Reshaping a nanobody against thymidylate kinase

An isoleucine on a strand of the target offers a binder two things at once: a hydrophobic side chain to lean on and a backbone to pair with. Neighbouring helices supply most of the remaining site. The target is thymidylate kinase from Alphaproteobacteria, and the binder is a 118-residue nanobody.

Target sequence: MLVEGPPDRWDAVTEALLHFAARRDHVQKTILPALEQGTWVISDRFADSTLAYQGYGHGLDHQLFYKLYAMVLGSFAPDITIILDAPAELGLQRAKLRGGSEDRYEAMTLAFHQRLRQGFLAIAAREPNRCHIVDATLDLNQVADVVLDLVLRNLKLSAT

Starting nanobody: QVQLQESGGGLVQAGGSLRLSCAASGSLSGLIMMGWYRQAPGKEREFVAAITSSGIPMYADSVKGRFTISRDNAKNTVYLQMNSLKPEDTAVYYCAVIIKKRPSVIYWGQGTQVTVSS

All structures and outcomes here are computational predictions, and none has been measured. Numbering runs sequentially along each chain rather than by an antibody scheme.

At the start, binder S104 in CDR3 pairs with that isoleucine, target I133, while binder framework residues Y37 and F47 cover target A125. Each design adds mutations to the running best, initially the starting nanobody.

Design 1 carries I32F/T52K/S104A. Binder I32 in CDR1 rests on target I133, T52 in CDR2 grazes target L121, and S104 hydrogen-bonds to the target I133 backbone through both backbone and side chain. The modelled interface deteriorates sharply, leaving no reliable pose. Losing the serine hydroxyl may contribute, as may the two larger side chains.

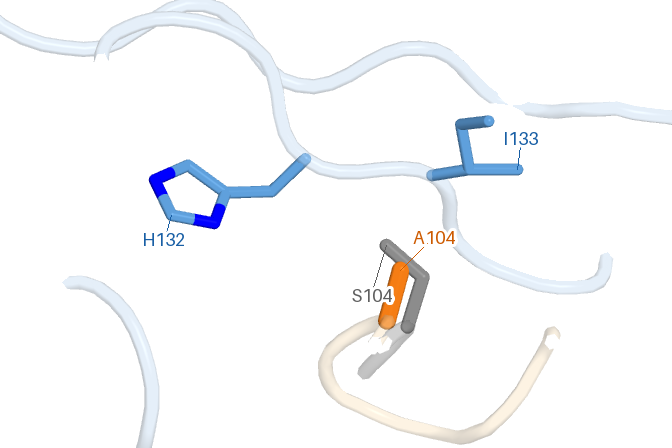
S104A is overlaid on the earlier pose near target H132 and I133, with the old side chain gray, the new one orange and target residues blue. The close-ups each come from a single predicted structure, whose polar contacts are dashed; some don't hold up in repeat predictions, and the text doesn't count them.

Design 2 tries I56V/M58D/S104P. In CDR2, I56 touches target Q118 and M58 touches target A122, while S104 pairs with the target strand. The result is a large deterioration, with no dependable model of the complex. Proline has no backbone NH to donate, so disrupted strand pairing is a plausible cause.

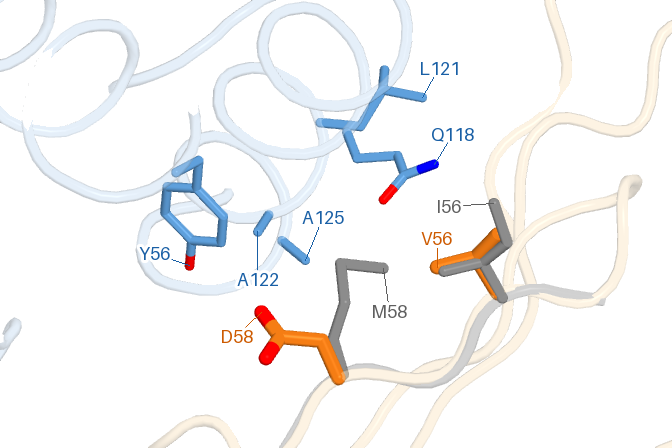
M58D and I56V are overlaid on the earlier pose beside target Q118, L121 and A122.

Design 3 combines I56F/R102E/S104T. Binder I56 meets target Q118, R102 in CDR3 lies across target L138 and V146, and S104 holds target I133. The modelled interface deteriorates. F56 keeps its contact, but E102 brings a negative charge near target D135, T104 loses the backbone pairing, and binder P103 leaves target V146. Repulsion and a displaced CDR3 could both be responsible.

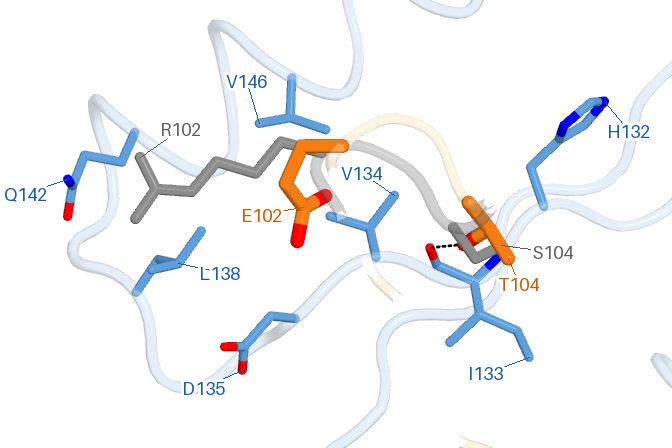
R102E and S104T appear with target I133, D135, L138 and V146.

Design 4 introduces M33F/A50Q/I56F. Binder M33 in CDR1 sits against target L121 and A125, A50 in CDR2 has no steady partner, and I56 touches target Q118. The modelled interface deteriorates so much that the nanobody cannot be placed with confidence. Three enlarged side chains may be too much to fit against this helix.

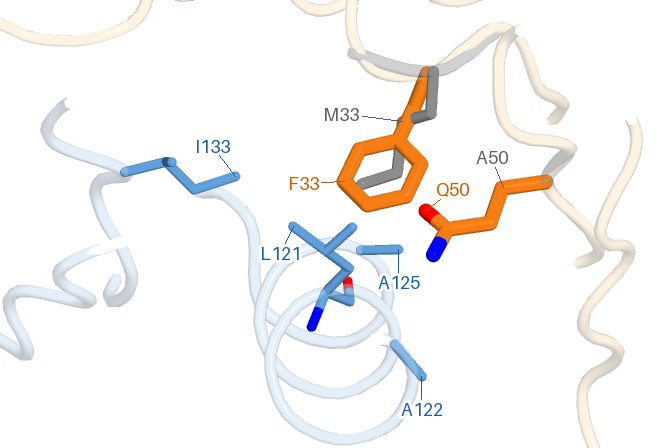
M33F and A50Q are superimposed on the earlier pose near target L121, A122 and A125.

Design 5 makes M33V/K100N/P103W. Binder M33 contacts target L121 and A125, while in CDR3, K100 meets target D135 and P103 meets target V146. The modelled interface is essentially unchanged, so the start remains the running best. All three positions keep their partners, N100 adds target I133, and W103 adds target L150. Hydrogen bonds also appear elsewhere, so the contacts do not explain the lack of gain.

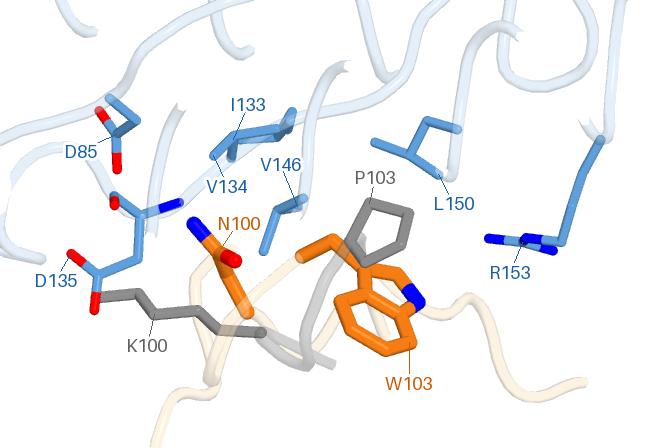
P103W and K100N are shown with target I133, D135, V146 and L150.

Design 6 carries A50F/R102W/P103I. Binder A50 lacks a stable contact, R102 rests on target L138 and V146, and P103 also touches that valine. Here the modelled interface deteriorates. F50 reaches target A125, W102 adds a backbone bond to target D135, and I103 shifts to target L150. Binder K100 forms a salt bridge with target D85 but approaches positively charged target R117, and binder I32 loses target I133. These costs may outweigh the gains.

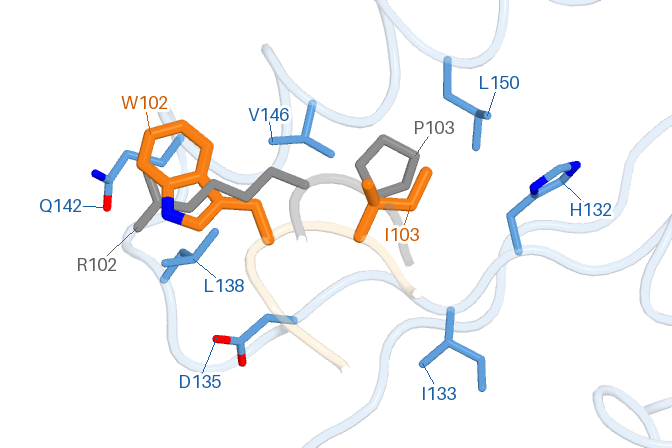
R102W and P103I are drawn among target D135, L138, V146 and L150.

Design 7 tries I56V/K100L/P103A, replacing residues that touch target Q118, D135 and V146, respectively. The modelled interface improves, and this becomes the running best. V56 retains target Q118, L100 spreads over target I133, V134 and D135, and A103 meets target L150. Binder R102 gains a backbone bond to target D135, although I32 loses target I133. Leucine's nonpolar surface may seat CDR3 better along the strand, but the three mutations share the credit.

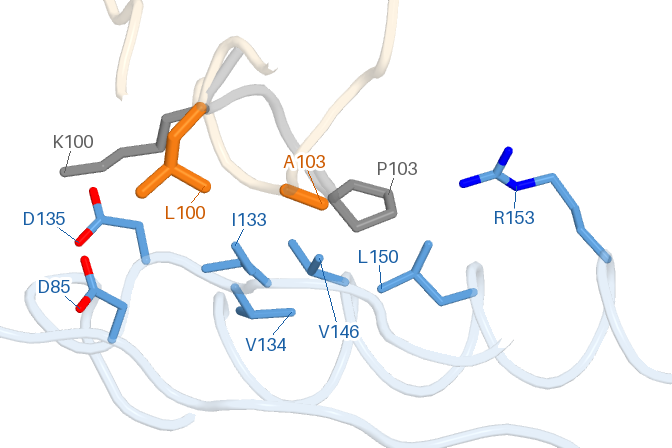
P103A and K100L appear beside target I133, V134, D135 and L150.

Design 8 adds S54G/M58F/K101R/S104Q. Binder S54 and K101 only brush target Q118 and D135, respectively, while M58 rests on target A122 and S104 pairs with target I133. The modelled interface deteriorates severely, and no trustworthy pose emerges. A rigid ring at position 58 may fit poorly against the helix, and glycine may loosen CDR2.

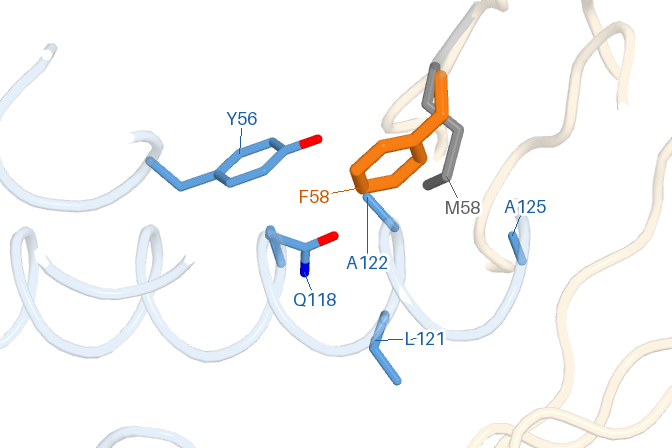
M58F is laid onto the earlier pose near target Q118, A122 and A125.

Design 9 introduces T52L/S54Q/K101Y/I106Y. Binder T52 and S54 lightly touch the target helix around Q118, K101 grazes target D135, and I106 leans on target P128. A steep deterioration follows, without a credible modelled pose. Every replacement is larger, which suggests crowding, though there are no contacts to confirm it.

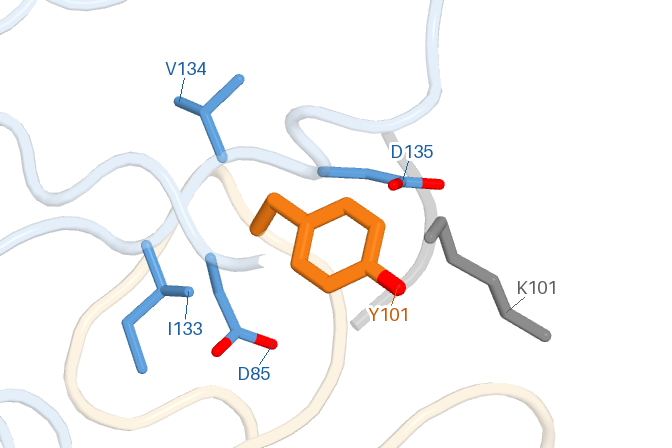
K101Y is overlaid on the earlier pose beside target D85, V134 and D135.

Design 10 combines V56P/Y59L/A103V/S104D. Binder V56 contacts target Q118, Y59 skims target R126, A103 meets target L150, and S104 bonds to target I133. The modelled interface holds about level, and the mutations are not kept. D104 preserves the strand bonds and adds target H132, V103 adds target V146, and the L59 backbone bonds to target R126. P56 nearly loses target Q118, perhaps offsetting those gains.

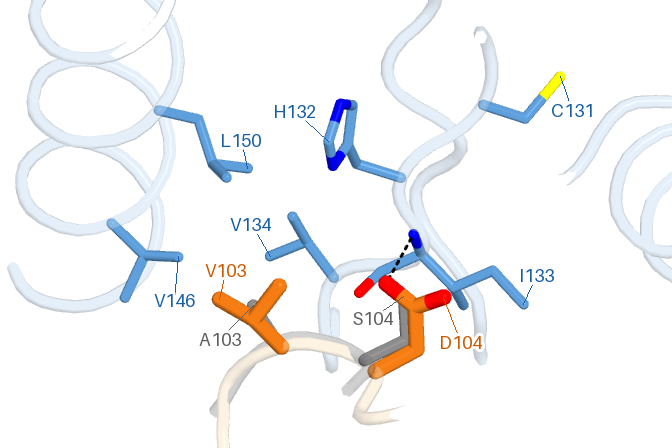
S104D and A103V are shown with target H132, I133, V146 and L150.

Design 11 makes M33F/R102W/A103Y/S104W. Binder M33 lies on target L121 and A125, while the three CDR3 residues together bond to target I133 and D135 and cover target L138, V146 and L150. The modelled interface deteriorates drastically, with no reliable placement. Four large aromatic side chains probably obstruct the close approach that backbone pairing requires.

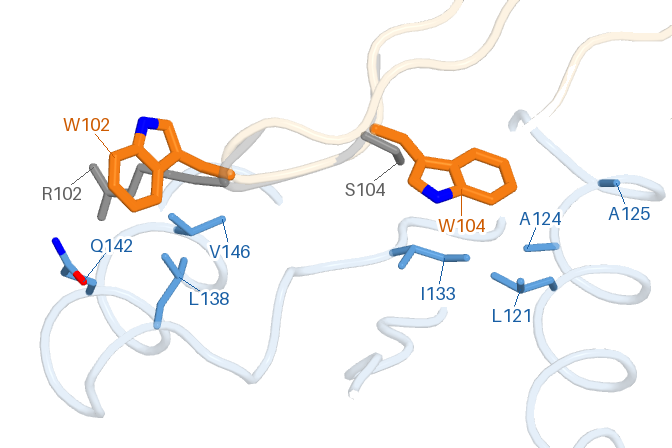
R102W and S104W are superimposed on the earlier pose near target I133, L138 and V146.

Design 12 carries M33A/M58D/I98H/S104Q. Binder M33 touches target L121 and A125, M58 touches target A122, I98 in CDR3 has no steady partner, and S104 pairs with target I133. The modelled interface improves, making this the running best. D58 forms a salt bridge with target R126, Q104 keeps the strand bonds, and H98 covers target A125, which A33 now hardly reaches. Binder I32 gains target L121 and I133, and T52 bonds to target Q118, while A103 loses target L150.

Charge pairing and extra room at position 33 may let the nanobody settle against the helix. M58D and S104Q also appeared in designs 2 and 8, so a poor combination does not condemn each of its mutations.

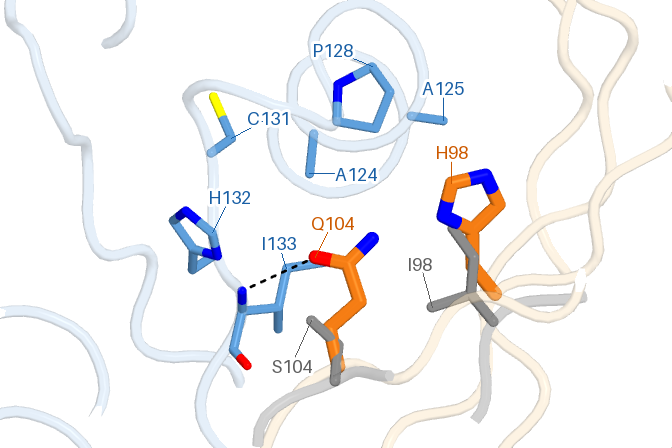
S104Q and I98H are drawn with target A125, P128, H132 and I133.

Design 13 tries S53T/D58Y/L100E/R102P. Binder S53 brushes target Q118 and L121, D58 pairs with target R126, L100 spans target D85 and I133 to D135, and R102 bonds to the target D135 backbone. The modelled interface deteriorates greatly, leaving the pose uncertain. Several causes are plausible: tyrosine cannot form the salt bridge, glutamate would face two aspartates, and proline constrains the backbone.

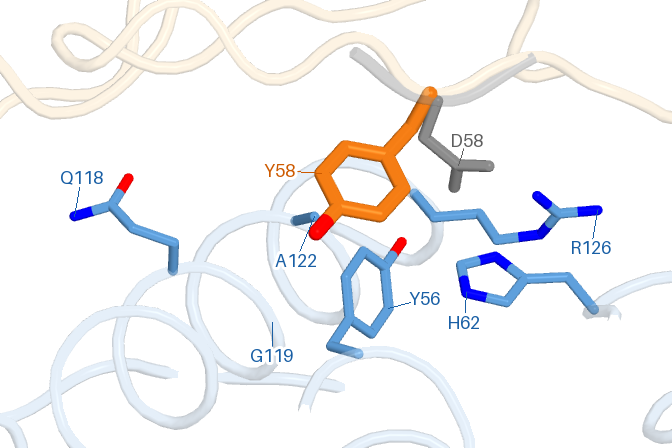
D58Y is laid onto the earlier pose beside target Q118, A122 and R126.

Design 14 introduces D58L/R102L/Q104M. Binder D58 bridges to target R126, while R102 and Q104 hydrogen-bond to target D135 and I133. The deterioration is large, and no convincing interface is modelled. These hydrophobic side chains cannot replace a salt bridge or a side-chain hydrogen bond, which likely contributes.

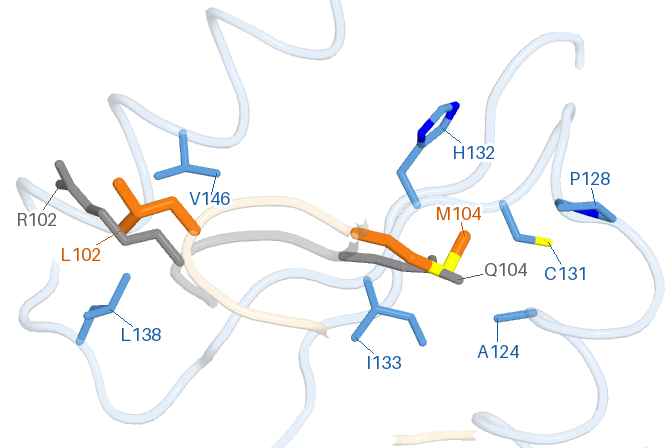
Q104M and R102L are overlaid on the earlier pose near target I133, L138 and V146.

Design 15 combines S53D/S54A/Y59W/L100F. Binder S53 grazes target Q118 and L121, S54 hydrogen-bonds to that glutamine, the Y59 backbone bonds to target R126, and L100 covers target D85 and I133 to D135. The modelled interface deteriorates. W59 and F100 preserve their contacts, and D53 bonds to target Q118 where A54 no longer does. Binder I32 loses target I133, which may matter, but the contacts give no clear explanation.

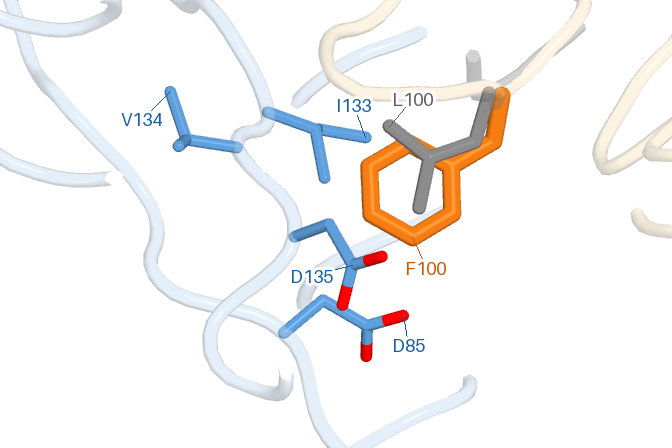
L100F is shown against target D85, I133, V134 and D135.

The overall best is design 12, which carries M33A/I56V/M58D/I98H/K100L/P103A/S104Q. Its modelled interface is confident and far better than the starting one.

Final nanobody: QVQLQESGGGLVQAGGSLRLSCAASGSLSGLIAMGWYRQAPGKEREFVAAITSSGVPDYADSVKGRFTISRDNAKNTVYLQMNSLKPEDTAVYYCAVHILKRAQVIYWGQGTQVTVSS

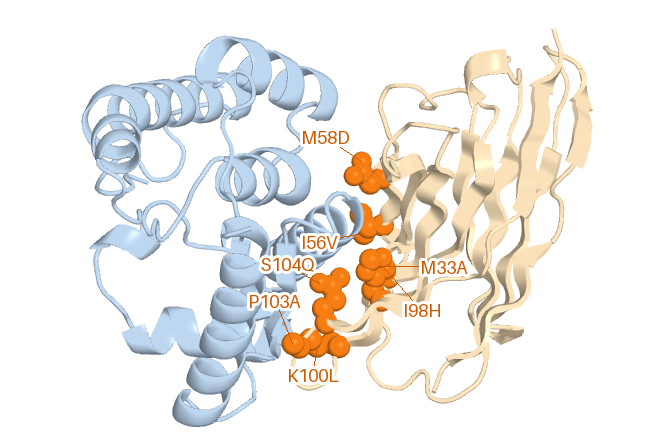
The whole final complex shows the target in pale blue and the binder in pale orange, with side chains that differ from the start as orange spheres.

Along the target strand, the predictions favor backbone pairing of binder positions 102 and 104 with target D135 and I133. They favor leucine at 100, arginine at 102, and a hydrogen-bonding side chain such as glutamine or serine at 104. Along the helix, they favor binder D58 opposite target R126, small polar T52 and S54 beside target Q118, and compact residues at 33 and 56. Binder Y37, F47 and H98 surround target A125, while I32 links helix and strand.

The predictions disfavor aromatic residues at binder positions 33 and 58, acids at 100 or 102 near target D135, proline where backbones pair, and enlarging several side chains at once. Because every mutation was tested alongside others, these preferences are inferences from combinations.